# Substitutions in a nanobody modelled against a DUF4097 domain-containing protein

## Starting design

The starting design was a nanobody (VHH) placed against a DUF4097 domain-containing protein from Gemmatimonadota, of which the sequence used may represent a single domain.

Target sequence: MIRLTIALATLGTALALARPAEAQRRSDTFNWEGRVPSGKWIYLRNVNGEVRVERGTGDKVQVTATKRWRRGNPDDVRITTEKADDGESVVVCALYNPDATCDENGYSSRGRRHYSGNDDNDVNVEFVVRVPAGVRVDASTTNGDLSVTGATSEVIAHTTNGDVRAESTGGPVNASTTNGNVTASMRDLGSSRDLDFSTTNGSVIVEVPASLGAEIDMSTTNGHVASDFPMTLSGRIDPRRLHATIGDGSRRLRLHSTNGNVELRKVP

Starting nanobody: QVQLQESGGGLVQAGGSLRLSCAASGNIARLFPLGWYRQAPGKEREFVAAIDFALITNYADSVKGRFTISRDNAKNTVYLQMNSLKPEDTAVYYCASNSGFYWGQGTQVTVSS

A model of the two together, with the target as the first chain:
Amino acid sequence: MIRLTIALATLGTALALARPAEAQRRSDTFNWEGRVPSGKWIYLRNVNGEVRVERGTGDKVQVTATKRWRRGNPDDVRITTEKADDGESVVVCALYNPDATCDENGYSSRGRRHYSGNDDNDVNVEFVVRVPAGVRVDASTTNGDLSVTGATSEVIAHTTNGDVRAESTGGPVNASTTNGNVTASMRDLGSSRDLDFSTTNGSVIVEVPASLGAEIDMSTTNGHVASDFPMTLSGRIDPRRLHATIGDGSRRLRLHSTNGNVELRKVP
Amino acid sequence: QVQLQESGGGLVQAGGSLRLSCAASGNIARLFPLGWYRQAPGKEREFVAAIDFALITNYADSVKGRFTISRDNAKNTVYLQMNSLKPEDTAVYYCASNSGFYWGQGTQVTVSS
Repeated sequence: MIRLTIALATLGTALALARPAEAQRRSDTFNWEGRVPSGKWIYLRNVNGEVRVERGTGDKVQVTATKRWRRGNPDDVRITTEKADDGESVVVCALYNPDATCDENGYSSRGRRHYSGNDDNDVNVEFVVRVPAGVRVDASTTNGDLSVTGATSEVIAHTTNGDVRAESTGGPVNASTTNGNVTASMRDLGSSRDLDFSTTNGSVIVEVPASLGAEIDMSTTNGHVASDFPMTLSGRIDPRRLHATIGDGSRRLRLHSTNGNVELRKVP
Repeated sequence: QVQLQESGGGLVQAGGSLRLSCAASGNIARLFPLGWYRQAPGKEREFVAAIDFALITNYADSVKGRFTISRDNAKNTVYLQMNSLKPEDTAVYYCASNSGFYWGQGTQVTVSS
């Protein structure tokens, strides 16, 4: 096709940097792969857009990030990869601020000021990440859904405006949002003592093995709590709160919402 | 379990400044939006400021330009710098996470005229 719109390139000094969205398809996609040893972490940090993590084949983490925008400039959003302090875990971040940095602890600013929100940058970054068995996942976004499926080890998953789905055949799993639902499933809890699942506006549904031993704290303000585990209750019954011990009580399991239902289920 | 510990309250004259701190502990506390609410005597608790993991801030209109919230993700600590204090800023200030699901015990701020 017309490289001659390269003739438009001859107008570059006058019409510089005008780019159709289609013409920037390579700059709108980021691909990375690398080894993360079993027992180490992939940290995924996004702001505007979803994060989807799936079980991968082979021994490498594979990351694809795709930018979409209407008014913003995709070049204002940087995708970075860095080693964590342990030299083996990897941090992948979408950076919406030229002053921002990102590590396993999260976002930081090189200066002392922090953003109030940026309405003019509508660049959406969609992460699709494939993770080998044994790699731990710590994923976050702000405006978008977060999904971790097929994990076999620890999962930490957080968004603010969107749903969280976090599933692992191992564990532990911790998950939260503010505006959206939390669904989580674990088939093995490992040795973690504290598990926390929460939202403000939405429901929390957690599936755990029938062999669960935990002190359960389930609560909501506007909604109901429900549990598949038989329990003995004493005192006043409150349909918005359930505190009980299951099995040996060796862990603390907390499920909370403000506006929505909270359910504890057995894994099928 | 998330636990929130406030510090930095006290007595100050109008026009003065205070800096509040809130240390958060727990597995995933670093990922929650953290913020400040306040409750004056005889009034309902009201929102002051919040900051999320990505360092995006939000402020109540009554404090914009005077208060600055910041966050150190490595220390899992949130700060509220309060400048140009007025007697109507007198309240117990509470650190809160997840839009008020987890709360600290509060720290008293008193602004004398």

All structures and binding changes described here are computational predictions, and none was observed experimentally. Residues are numbered sequentially along each chain, without an antibody numbering scheme.

The nanobody lay across the target's strands and adjoining loops. In CDR1, I28 rested on target N174 and D196, L31 on target I156 and H158, and F32 on target S176. Binder R30 formed a salt bridge with target D138 but also lay near the like-charged target R45. CDR2 residues F53 to T57 covered a patch that included target V47, Y107, S108 and Y115. In CDR3, N98 and S99 met target S198 and T200, while F101 and Y102 met target H256, R254 and D196. Framework residues Q1 and N73 added hydrogen bonds to target D194 and Y107, respectively.

Each trial altered the binder and was compared with the parent, meaning the best design up to that point.

## Trial 1: S99D

S99D was strongly disfavored by the calculation. The parent's serine, in CDR3, had rested against target T200, whereas the variant could not be placed reliably on the target. A carboxylate is costly to remove from water, and the neutral threonines here probably offered too little compensation.

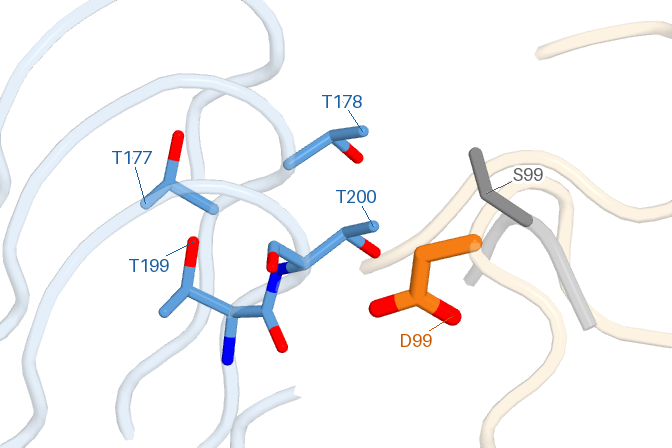
S99D laid onto the parent's pose near target T177, T178, T199 and T200, with the old side chain gray, the new one orange and target residues blue. Only one of the repeated predictions is pictured each time, with dashes for its possible hydrogen bonds; the text goes by what most predictions agree on, which may be fewer bonds.

## Trial 2: D52N/S99N

With D52N/S99N, predicted binding was weaker. In the parent, CDR2 residue D52 only grazed target T142, and S99 lay against target T200. The variant had no dependable pose, so the loss could not be traced either to removing the charge at 52 or to enlarging the side chain at 99.

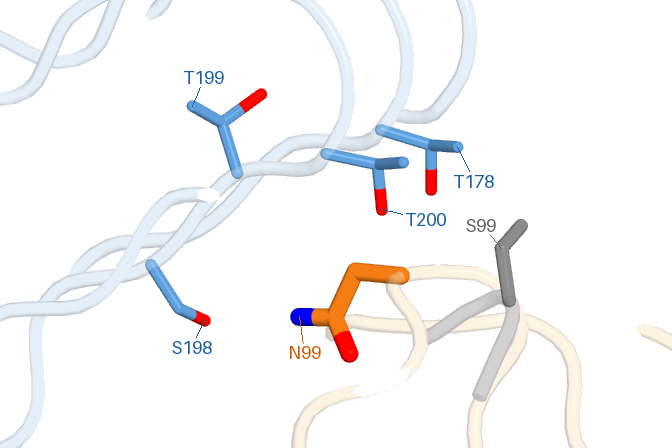
S99N laid onto the parent's pose beside target T178, S198, T199 and T200.

## Trial 3: A29S/R30G

The CDR1 pair A29S/R30G came out ahead in the prediction. A29 had made no consistent contact, while the new serine lay against target H158 and hydrogen-bonded to it through the binder backbone. Glycine at 30 gave up the salt bridge to target D138, escaped the nearby charge of target R45 and merely brushed target S176. The pose shifted, bringing binder N73 to target N105 and G106 and parting binder I28 from target D196.

Relief of charge repulsion or a more pliable loop may have helped, but the two substitutions were not separated. Both were carried forward.

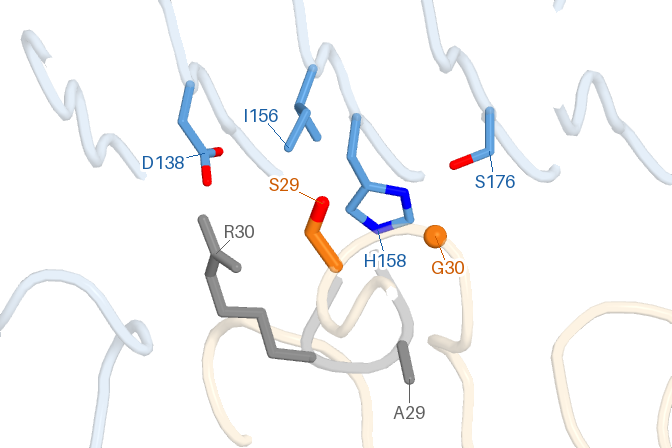
A29S and R30G, with the old binder laid onto the new pose, near target D138, I156, H158 and S176.

## Trial 4: F53W

F53W was predicted to be highly deleterious. The CDR2 phenylalanine had sat against target R45, G106 and S140, and with tryptophan no credible binding arrangement emerged. The larger indole ring may not have fitted the space between these residues.

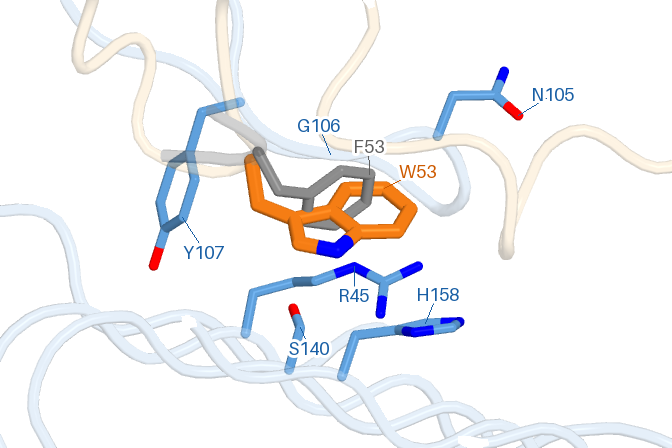
F53W among target R45, N105, G106, Y107, S140 and H158.

## Trial 5: T57R/S99A

T57R/S99A fell far behind in the prediction. CDR2 residue T57 had contacted target H114, and S99 had lightly touched target T200 and H256. The variant's position on the target was uncertain. A long, charged side chain at 57 or the loss of the hydroxyl at 99 could have been responsible.

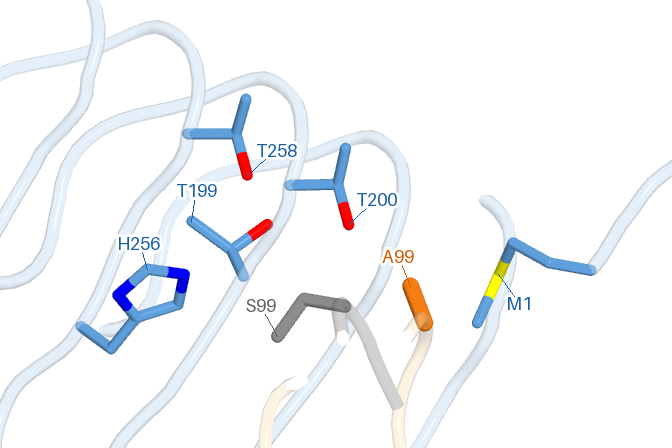
S99A near target T199, T200, H256 and T258.

## Trial 6: N27L/L55N

The calculation heavily disfavored N27L/L55N. CDR1 residue N27 had been at the fringe of target I156 and N174, while CDR2 residue L55 had lain along target Y107, S108 and S109. No reliable complex was obtained. Losing leucine's nonpolar surface at 55 was a plausible cause, although the change at 27 may also have mattered.

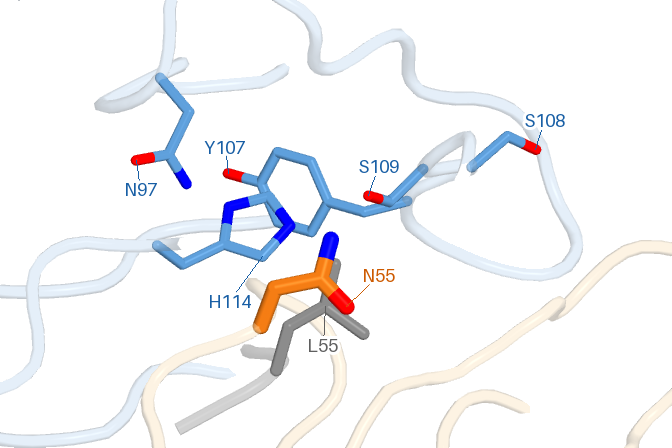
L55N beside target Y107, S108, S109 and H114.

## Trial 7: P33V

P33V was predicted to be neutral. The proline, in CDR1, had grazed target T178, and the valine made similarly faint contact with target H158. The pose shifted so that binder F32 settled on target S140, I156 and H158, while S29 lost target H158 and F53 lost target G106. These gains and losses apparently cancelled, and the parent was retained.

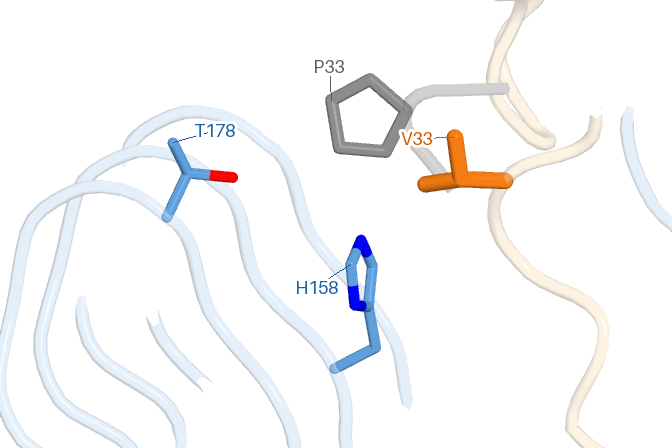
P33V near target H158 and T178.

## Trial 8: L55Q

Predicted binding was much weaker with L55Q. Leucine had spanned target Y107, S108 and S109, whereas glutamine reached only Y107, lying against it and hydrogen-bonding to its backbone. Binder S29 also lost its hold on target H158. This single substitution suggested that broad nonpolar coverage at 55 was worth more than an added hydrogen bond.

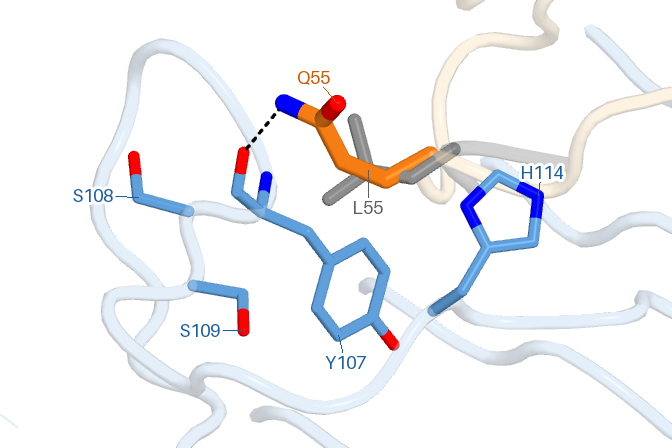
L55Q beside target Y107, S108, S109 and H114.

## Trial 9: F101M

F101M, in CDR3, was predicted to be beneficial. Phenylalanine had rested on target R254 and H256. Methionine kept those contacts, extended to target D196 and made a hydrogen bond from its backbone to target R254. Elsewhere, the backbone of binder F32 bonded to target H158, and binder S99 bonded to the backbone of target T199.

The flexible side chain probably followed the strand surface more closely than a rigid ring, letting the loop settle. The variant became the parent.

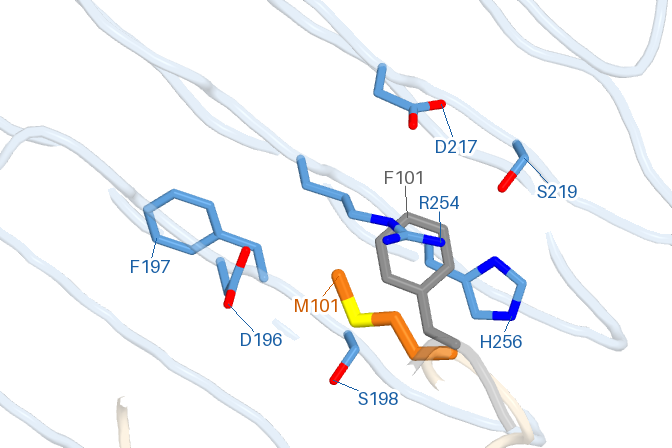
F101M against target D196, F197, S198, R254 and H256.

## Trial 10: F53W/S99D

F53W/S99D was predicted to be very harmful. In the parent, F53 contacted target R45, G106 and S140, while S99 lay on target T200 and formed hydrogen bonds with target T199 and H256. The variant yielded no trustworthy pose. Each substitution had already been strongly disfavored alone, and the presence of M101 did not rescue the pair.

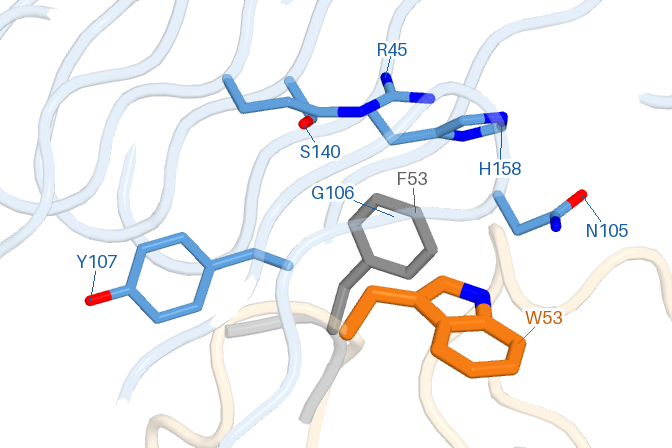
F53W near target R45, G106, Y107, S140 and H158.

## Trial 11: F32G/S99D

F32G/S99D also came out far behind in the prediction. The backbone of F32 had bonded to target H158, and S99 had engaged target T199, T200 and H256. What became of these contacts was unclear because the variant's placement was unreliable. The result matched the earlier trials with aspartate at 99 and said little about glycine at 32.

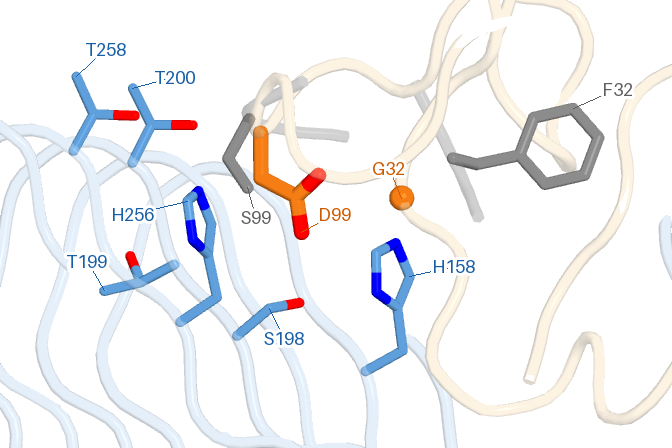
F32G and S99D laid onto the parent's pose near target H158, S198, T199, T200 and H256.

## Trial 12: S29A/M101F

S29A/M101F, which restored the starting residues at both positions, was strongly disfavored by the calculation. Alanine lost the serine's close contact and backbone hydrogen bond with target H158, only skimming that residue and target N174 and S176. Phenylalanine kept target R254 and H256 but lost the contact with target D196 and the hydrogen bond to R254. Binder S99 no longer bonded to target T199, though binder T57 gained a backbone pairing with target Y115.

The loss agreed with the predicted advantage of methionine in trial 9, while the share due to position 29 remained unresolved.

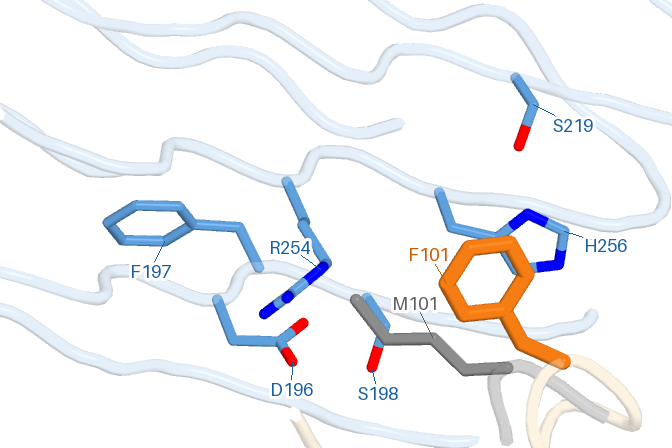
M101F against target D196, S198, R254 and H256.

## Trial 13: F32G/S99N

With F32G/S99N, predicted binding was much stronger. Like the serine before it, N99 contacted target T200 and bonded through its backbone to target H256. It exchanged the hydrogen bond to target T199 for close packing there, and added hydrogen bonds to the backbone of target T177 and to target T178, S198 and T200. G32 lost the backbone bond to target H158 and only brushed that residue and target S176.

The pose shifted as well. Binder Q1 reached target R252, and binder N27 engaged target N174 and D194. Binder S29 left target H158, and F53 left target R45 and G106.

This variant differed from that of trial 11 only at 99, so asparagine was far preferable to aspartate in this background. Its neutral amide can both donate and accept hydrogen bonds, which probably suited the hydroxyl-rich site. S99N had accompanied a loss in trial 2, however, so its value may have depended on G32, on retaining D52 or on the other intervening changes. Both substitutions were carried forward.

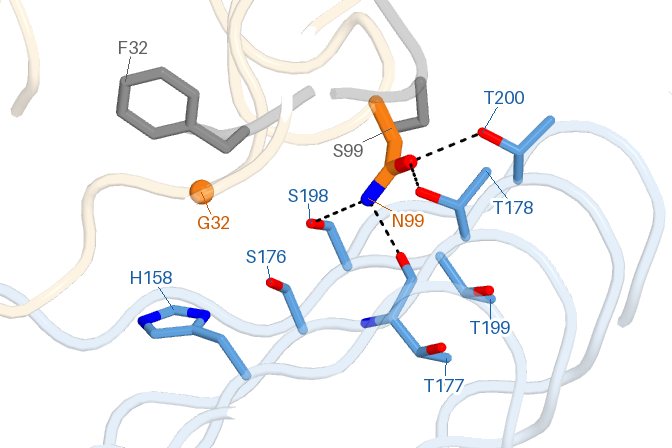
F32G and S99N with target H158, S176, T177, T178, S198, T199 and T200.

## Trial 14: G30F/L55R

G30F/L55R was predicted to be severely deleterious. G30 had lain just within reach of target H158, N174 and D196, and L55 had rested on target Y107 and S108. The calculation found no convincing pose. The ring at 30 may have crowded CDR1, or the charge at 55 may have spoiled a nonpolar contact.

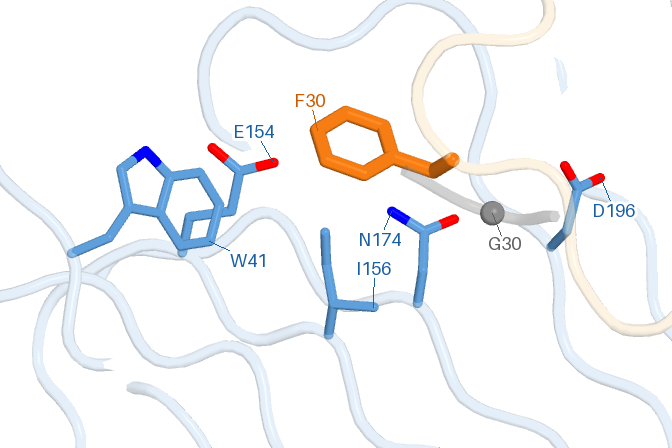
G30F near target W41, E154, I156, N174 and D196.

## Trial 15: S29M/F53L

S29M/F53L was predicted to be harmless but brought no gain. Methionine kept the serine's contact with target I156 and also reached target W41. Leucine lost the phenylalanine's contact with target H158 and only skirted target N105, G106, Y107 and S140. Binder N27 lost its interactions with target N174, D194 and D196. The added nonpolar contact may have offset these losses, and the parent was kept.

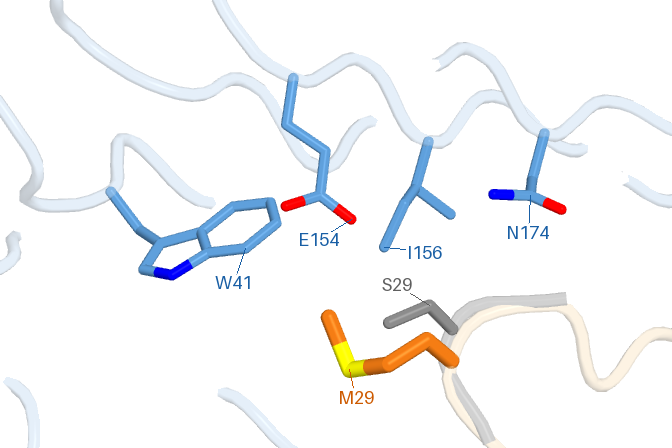
S29M beside target W41, E154, I156 and N174.

## Trial 16: G32Y/L55S

G32Y/L55S came out behind in the prediction. Tyrosine, despite its size, touched target H158 and S176 as lightly as glycine had. Serine replaced leucine's packing on target Y107 and S108 with a hydrogen bond to the Y107 backbone. Binder F53 moved from target H158 to target R45, N105 and G106, while framework residues N73 and A74 lost contact with target G106 and N105, respectively. The exchange at 55 resembled that in trial 8, although a contribution from Y32 could not be excluded.

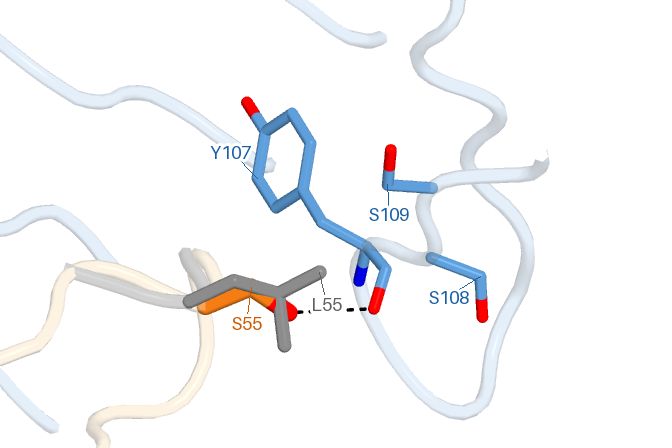
L55S beside target Y107, S108 and S109.

## Final design

The best design was that of trial 13, carrying A29S/R30G/F32G/S99N/F101M. It came out far ahead of the starting design in the prediction, and its interface was modelled with confidence.

Final nanobody: QVQLQESGGGLVQAGGSLRLSCAASGNISGLGPLGWYRQAPGKEREFVAAIDFALITNYADSVKGRFTISRDNAKNTVYLQMNSLKPEDTAVYYCASNNGMYWGQGTQVTVSS

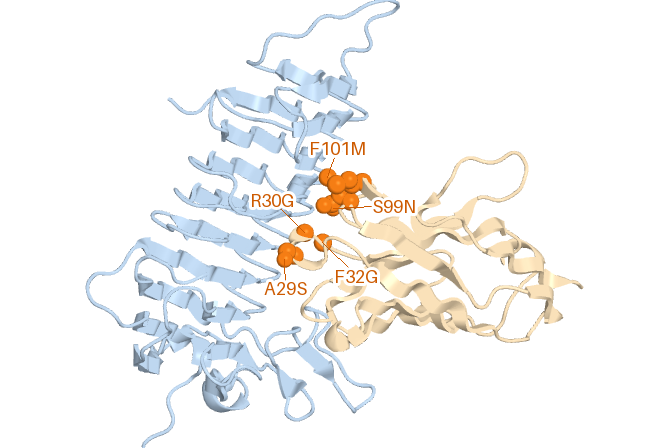
The final complex, with the target pale blue, the binder pale orange and the side chains that differ from the start shown as orange spheres.

## What the predictions favor against this target

In CDR3, the predictions favored a neutral hydrogen-bonding side chain at 99, with asparagine (introduced alongside G32) engaging target T177, T178 and S198 to T200. At 101 they favored flexible methionine over phenylalanine against target D196 and R254 to H256. Binder Y102, which was never varied, adjoined it on target D196 and R254.

In CDR2, they favored leucine at 55 on target Y107 and S108, flanked by the nonpolar A54 and I56 on target V47. Phenylalanine suited 53, where leucine was tolerated alongside S29M. Binder D52 hydrogen-bonded to target T142 and T160 in the final model, but its contribution was not isolated.

In CDR1, the favored design had glycines at 30 and 32, both introduced in pairs, with S29 on target I156 and polar N27 bonded to target N174 and D196. Position 29 appeared to have room for methionine.

The clearest things to avoid, according to the predictions, were aspartate at 99, tryptophan at 53 and polar or charged replacements for L55. Aromatic rings in place of G30 or G32 and arginine at 57 also appeared only in disfavored variants, though always with a second substitution.